An arginine on one of the target's loops stands out in this site, where the starting binder meets it with both nonpolar and acidic side chains. The target is a Streptomyces nitrilase/cyanide hydratase and apolipoprotein N-acyltransferase, possibly one domain of it, and the binder is a 75-residue helical minibinder. All structures and binding outcomes here are computed, with nothing measured in the lab.

Target sequence: MASGPRGCPGPVAPAPACLAIAMQHTTDTGRCGRIRTLATMRADTETTPAPGAPDGPDGSGDLLGLGPEYLAFWREYHLCTLTTQRPDGSPHLVPVGVTFEPETGTARVITNRNSRKVANILRSTDEGGARVAVCQVDRGRWATLEGRARIRTEEAVVADAVRRYAERYGRTPGPNPDRVVIEIAVRRALGRGAGISRAS

Starting binder: MTEAEMRDWLKENYKVWAGIIEAVVSSGSSEDDKEAKEDAKDPLDAALGPEDTKAFIAWAKSPEGQALIEELRSQ

Predicted starting complex, target first:
Amino acid sequence: MASGPRGCPGPVAPAPACLAIAMQHTTDTGRCGRIRTLATMRADTETTPAPGAPDGPDGSGDLLGLGPEYLAFWREYHLCTLTTQRPDGSPHLVPVGVTFEPETGTARVITNRNSRKVANILRSTDEGGARVAVCQVDRGRWATLEGRARIRTEEAVVADAVRRYAERYGRTPGPNPDRVVIEIAVRRALGRGAGISRAS
Amino acid sequence: MTEAEMRDWLKENYKVWAGIIEAVVSSGSSEDDKEAKEDAKDPLDAALGPEDTKAFIAWAKSPEGQALIEELRSQ
Repeated sequence: MASGPRGCPGPVAPAPACLAIAMQHTTDTGRCGRIRTLATMRADTETTPAPGAPDGPDGSGDLLGLGPEYLAFWREYHLCTLTTQRPDGSPHLVPVGVTFEPETGTARVITNRNSRKVANILRSTDEGGARVAVCQVDRGRWATLEGRARIRTEEAVVADAVRRYAERYGRTPGPNPDRVVIEIAVRRALGRGAGISRAS
Repeated sequence: MTEAEMRDWLKENYKVWAGIIEAVVSSGSSEDDKEAKEDAKDPLDAALGPEDTKAFIAWAKSPEGQALIEELRSQ
């Protein structure tokens, strides 16, 4: 008995809308036509490693093993790129500054609230936050942080991100009432040429 | 930002920022390129803030800014 032909090629259905519906005050009475946004309490502990990635199903555990040269590379003055996913699944990849806090596994990007990268993150239905990556390259050294992003607008959070930015990049940015923070819970670190693992 | 500050910042940052600076100062601004120009401008806004970015871009397009960019590009 023959099985039917395979369906269309392409990825499996987009990540399921795993966001659990939580009743909140509706925030949208305008032109969008959308009424509610929900967050799901799905496990953010996906344990299946990606092919070719370092071992380590627990991103936090991997971050504790990062070598001092790798961490120093993230403190050096380097511009990075950030990839986000457009609603249609296509990639958006643009230059950003990044600060990395290894103690909490947090990476941060300061940007404008109306930017494409922010819209991509806000529209994501990925469980546990929008899947993103940041990368920096310096000749034969490169480093990537992969993780889940959310947008922070709280004044204290934005001020902290600006302070961290100034520490890495040597200048405090001027005021920007539209500034927000892309806060990345780092799940995986990759890289080569800069001592990614502690050596004994 | 004063002109002296813009010159100093450009000298210190050109090696890292050259591609972004070249992208935002290029002539022939088009509405079709609006998103791409905003994406290129965003890291300058992050570094300088929007008012200083505006001043920097205007200065970088001026003959004085272009002369320094040419000098740094040739190094």

That arginine is target R171. The binder's first helix lies against target Y77, L79 and P95, while its second runs from target R116 past T111 and N112 to Y165. Each round alters the parent, meaning the best binder so far, and is compared with it.

## Round 1: P43V

P43V ranks higher and becomes the parent. Binder residue 43, in the second helix, rests against target P95 as either proline or valine. Valine restores a backbone NH and may let the helix sit more favorably. Consistent with this, binder E35 gains packing against target R116, and binder E38 forms a salt bridge to it.

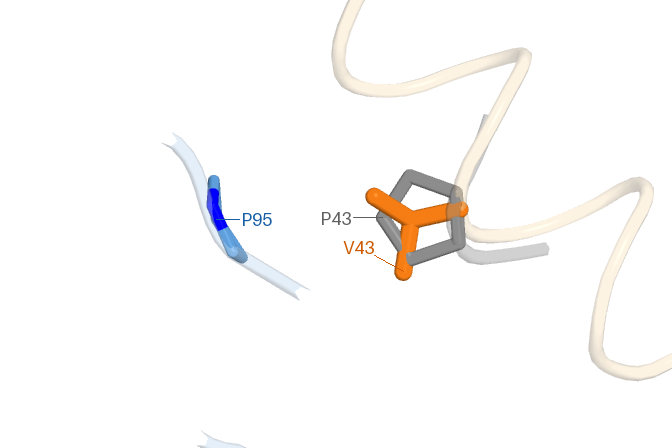
P43V beside target P95, with the old side chain in gray, the new one in orange and target residues in blue. Throughout, dashed lines are the polar contacts of just the one model drawn; only those that persist from model to model count as bonds in the text.

## Round 2: E38D

E38D is predicted to be harmless but brings no gain, so the parent stays. Aspartate keeps the charge in the second helix but is one carbon shorter, and the salt bridge to target R116 disappears. That bridge appears dispensable.

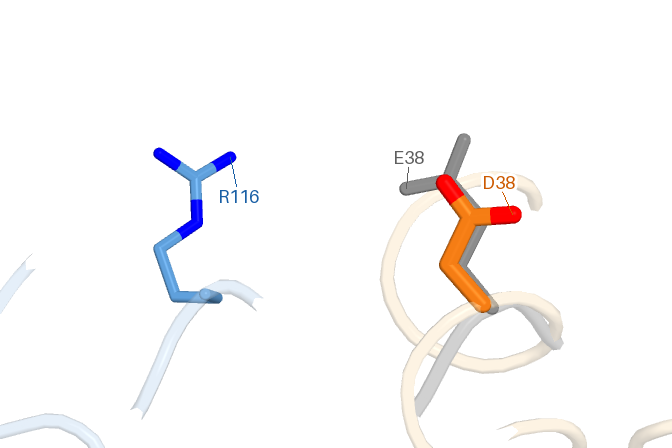
E38D with target R116.

## Round 3: G49Y

G49Y ranks far lower and is dropped. Binder G49, in the loop after the second helix, only grazes target P173, G174 and R179. The variant cannot be placed reliably, so the cause is an inference: a ring may not fit here, or the turn may need glycine's flexibility.

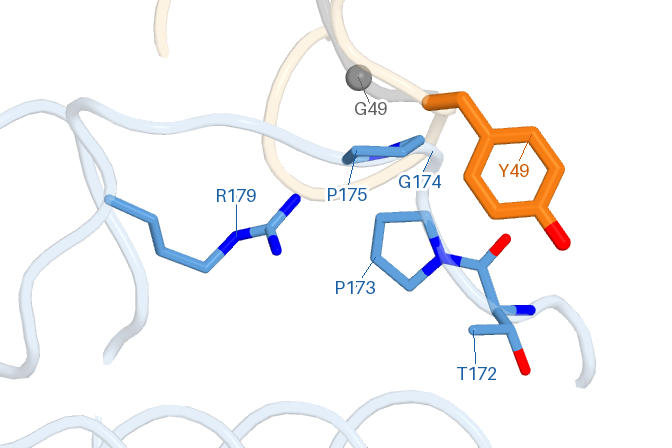
G49Y laid onto the parent's pose, with target T172, P173, G174, P175 and R179.

## Round 4: E35M

With E35M, the design is predicted to bind much worse, and the parent stands. Binder E35, in the second helix, forms salt bridges with target R86 and R116. Methionine lies against target R116 and A119 in a shifted pose, but nonpolar contact seems a poor substitute for charge pairing.

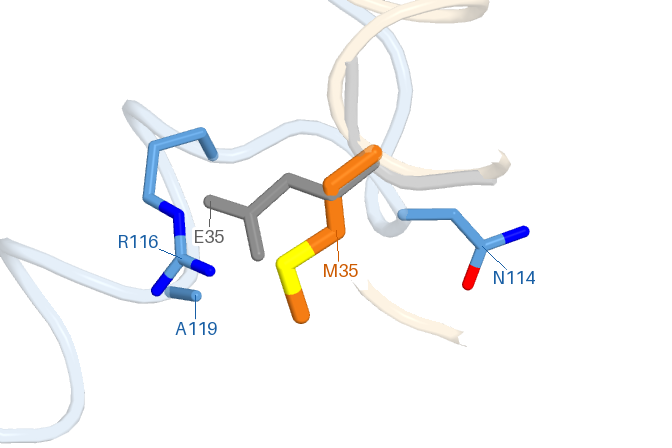
E35M with target N114, R116 and A119, the old binder laid onto the new pose.

## Round 5: A18M + D45Q

A18M + D45Q ranks level with the parent and is not kept. Binder residue 18, in the first helix, has no lasting target contact in either form. In the second helix, Q45 merely brushes target N112, and the side-chain hydrogen bonds to it from binder D45 and D42 are lost, at little apparent net cost.

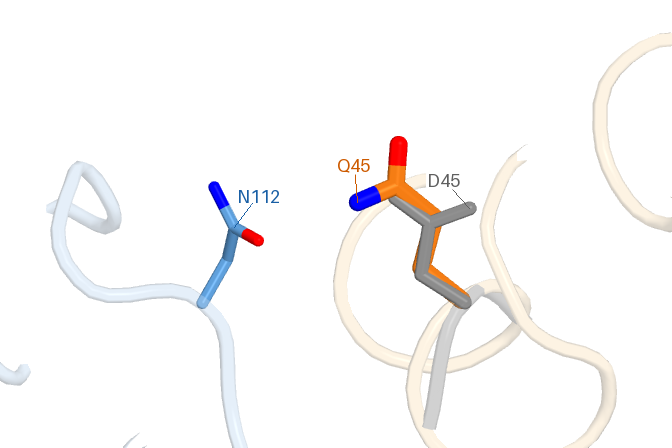
D45Q with target N112.

## Round 6: D39M + A47V

D39M + A47V ranks much worse, yields no dependable pose and is discarded. In the parent's second helix, D39 hydrogen-bonds to target H92 and lies against V94, while A47 lightly touches target Y165, R171 and P173. Methionine cannot replace that hydrogen bond, and branched valine is less suited to a helix than alanine. Either could be responsible.

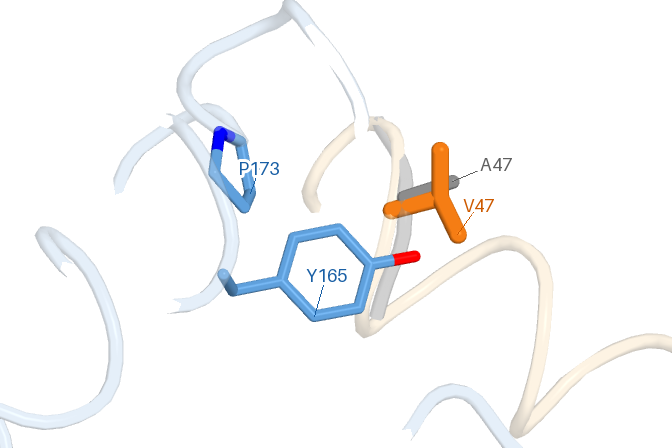
A47V laid onto the parent's pose, with target Y165 and P173.

## Round 7: E35F + R73K

E35F + R73K is predicted to be very harmful, and no reliable complex emerges, so the parent remains. Binder R73, in the fourth helix, has no steady target contact. E35F is the likelier cause, since phenylalanine, like methionine earlier, removes the charge that pairs with target R86 and R116.

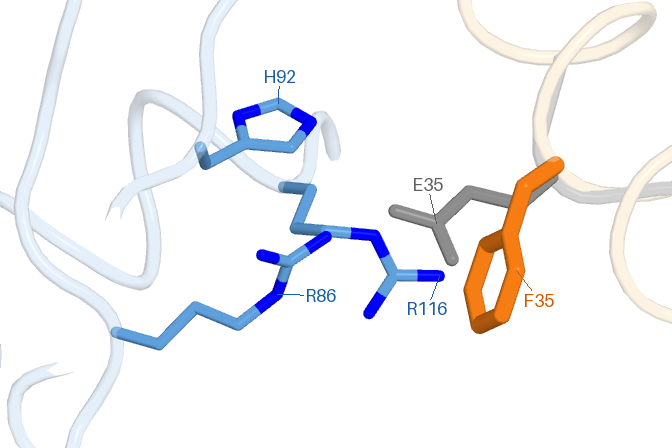
E35F laid onto the parent's pose, with target R86, H92 and R116.

## Round 8: W9Y + A46F

W9Y + A46F ranks far below the parent and is set aside, its binding pose uncertain. Binder W9, in the first helix, only skims target R171, whereas A46, in the second, sits against target I110. Phenylalanine may overcrowd the alanine's space, though replacing the tryptophan could also disturb the binder's fold.

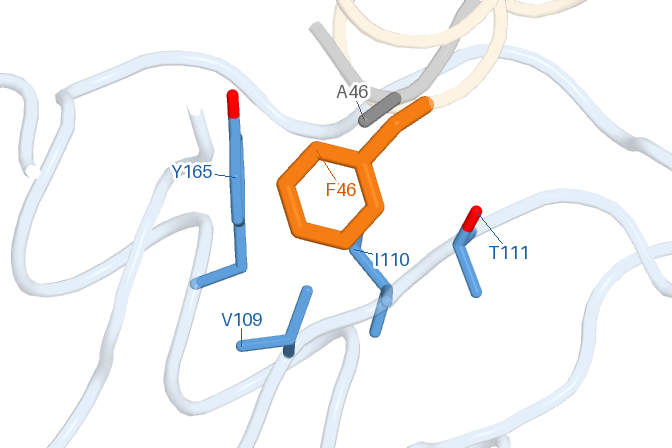
A46F laid onto the parent's pose, with target V109, I110, T111 and Y165.

## Round 9: D8E + L48F

D8E + L48F is predicted to bind better, and both changes carry forward. Binder residue 8, in the first helix, stays clear of the target. At the end of the second helix, F48 keeps leucine's packing against target R171 and its backbone hydrogen bond to target G174. An aromatic face can pair well with arginine, but the pose also shifts, and neither change is tested alone.

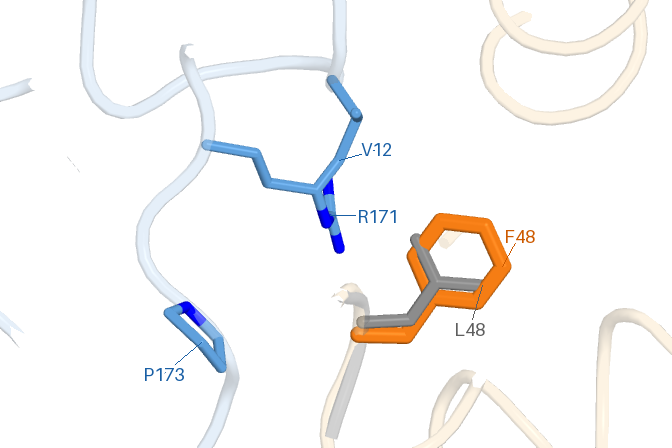
L48F with target V12, R171 and P173, the old binder laid onto the new pose.

## Round 10: E12Q + W17F

E12Q + W17F ranks much lower and is not retained. Both positions lie in the first helix. Binder W17 hydrogen-bonds to target Y77 and leans on L79, whereas F17, lacking the indole NH, only rests against Y77 in a shifted pose. Binder Q12 also loses the glutamate's contact with target P14, so the two effects cannot be separated.

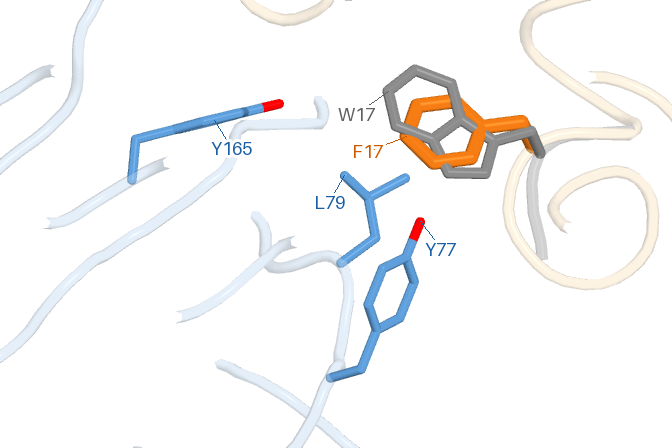
W17F with target Y77, L79 and Y165.

## Round 11: V16Q + A47Y

V16Q + A47Y is predicted to be helpful and gives the new parent. In the first helix, Q16 touches target Y77 as well as L79. Binder Y47 nestles against target Y165, Y169 and R171, and its backbone hydrogen bond moves from R171 to Y165. The pose shifts, and binder M1 leaves target R171. The added packing plausibly explains the gain, though each change's share is unknown.

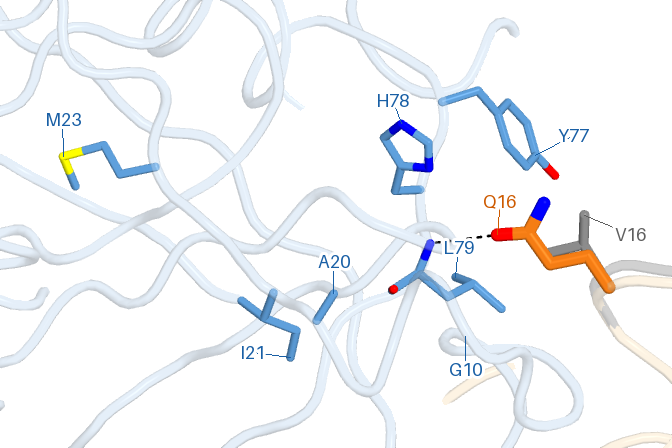
V16Q with target G10, A20, I21, M23, Y77, H78 and L79.

## Round 12: F48N

F48N ranks worse, so phenylalanine stays. Binder N48 keeps the backbone hydrogen bond to target G174 but trades packing against target R171 for a hydrogen bond to it. This position seems better served by a broad nonpolar surface than by a small polar group.

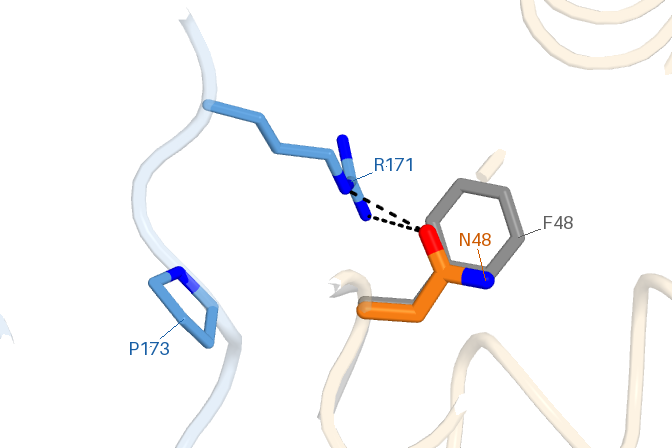
F48N with target R171 and P173.

## Round 13: A46P

For A46P, predicted binding is far worse, and the change is dropped. Proline still meets target I110 but loses alanine's contact with target Y165. Binder D42, one turn earlier, also loses its hydrogen bond and packing with target T111 and its hydrogen bond to the target N112 backbone. Proline probably distorts the helix and displaces this aspartate.

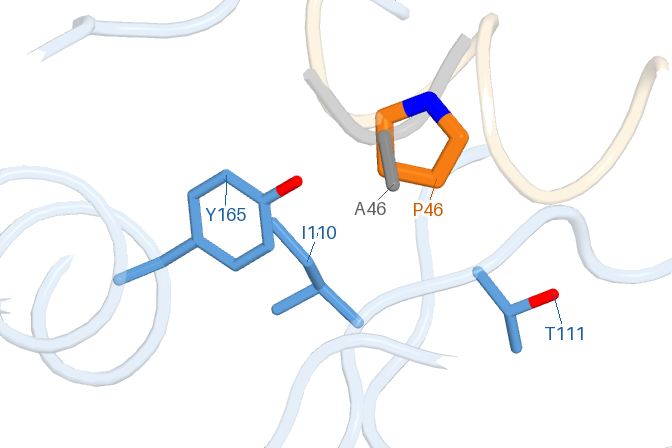
A46P with target I110, T111 and Y165.

## Round 14: W17H + Y47A

W17H + Y47A ranks far lower, gives no trustworthy pose and is abandoned. Histidine offers less surface than binder W17 for target Y77 and L79, and alanine removes the ring lying against target Y165, Y169 and R171. Earlier parents tolerate A47, which casts suspicion on W17H without isolating it.

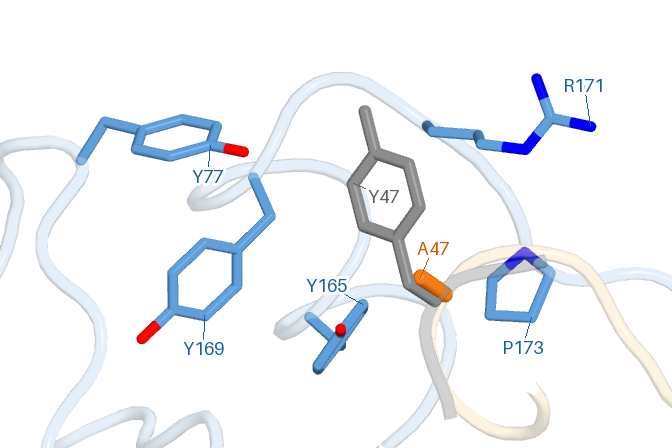
Y47A laid onto the parent's pose, with target Y77, Y165, Y169, R171 and P173.

## Round 15: Y47R + G49Q

Y47R + G49Q is predicted to be strongly harmful and is not adopted. With no credible pose, the reasons are tentative. Binder R47 would bring a positive charge beside target R171, while Q49, like tyrosine earlier, adds a side chain where glycine closely approaches the target loop.

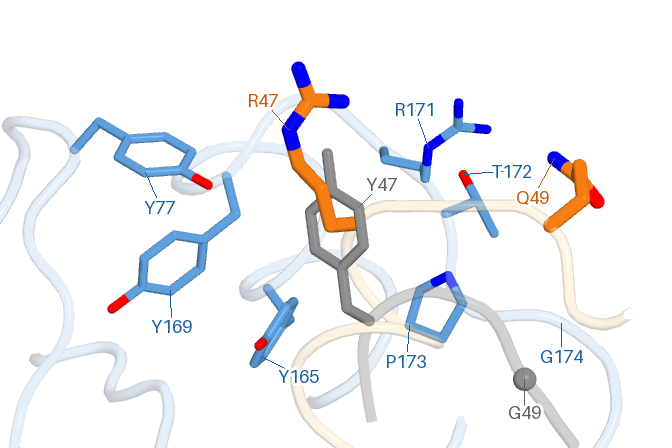
Y47R + G49Q with target Y77, Y165, Y169, R171, T172, P173 and G174.

## Round 16: S74V

S74V leaves the ranking essentially unchanged, and the parent is retained. The position lies in the binder's fourth helix, where neither serine nor valine makes sustained contact with the target.

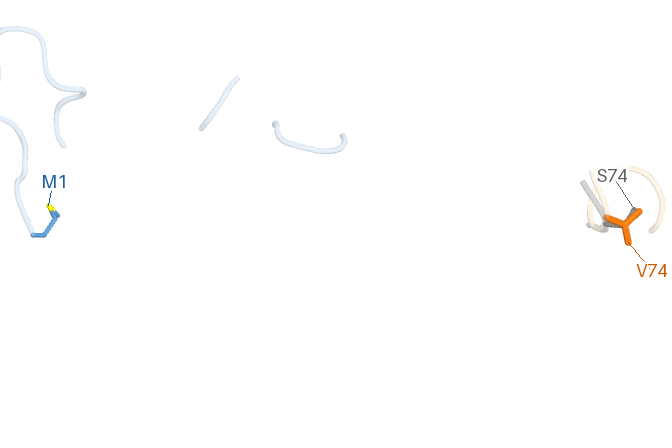
S74V with target M1.

## Round 17: W17Y

W17Y ranks far worse and is discarded, with no convincing pose. As a lone change, it shows that the prediction depends on binder W17. Tyrosine is aromatic and can donate a hydrogen bond, but its shape probably cannot reproduce the indole's joint fit to target Y77 and L79.

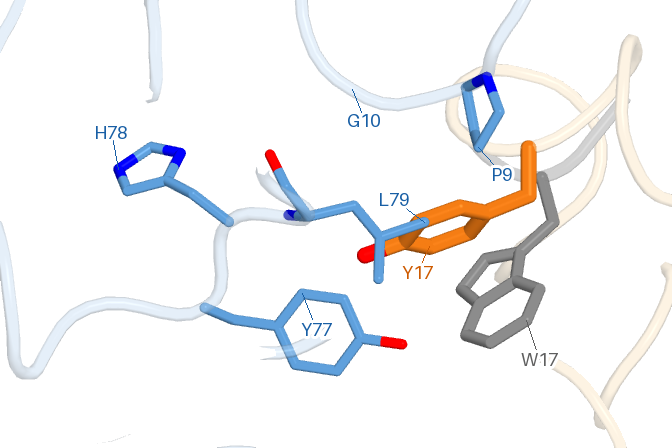
W17Y laid onto the parent's pose, with target P9, G10, Y77, H78 and L79.

## What the predictions favor

The best design is the parent from round 11, carrying D8E + V16Q + P43V + A47Y + L48F. It ranks far higher than the start, and its interface is predicted with confidence.

Final binder: MTEAEMREWLKENYKQWAGIIEAVVSSGSSEDDKEAKEDAKDVLDAYFGPEDTKAFIAWAKSPEGQALIEELRSQ

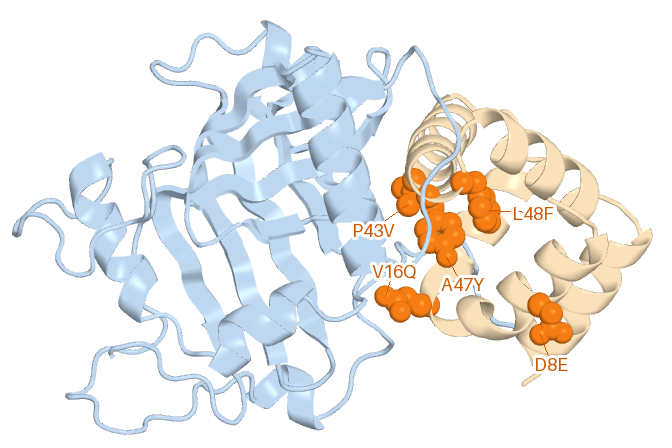
The final complex, with the target in pale blue, the binder in pale orange and side chains that differ from the start as orange spheres.

The predictions favor tryptophan at binder position 17, supported by N13 and Q16, against target Y77 and L79. Binder I20 and V43 supply nonpolar contact with target P95. Acidic side chains suit the basic and polar patch: binder E35 pairs with target R86 and R116, D39 with H92 and R116, and D42 with T111, N112 and K117. Binder E38 and D45 appear more negotiable.

Around target R171, the favored arrangement has aromatic binder residues at 47 and 48, although both arrive with a second change. Binder D52 adds a salt bridge to that arginine, and the backbone of F48 hydrogen-bonds to target G174. Binder A46 and G49 seem best left small. The predictions argue against replacing W17, removing the charge at 35, placing proline or probably a large ring at 46, putting a small polar residue at 48, or enlarging 49.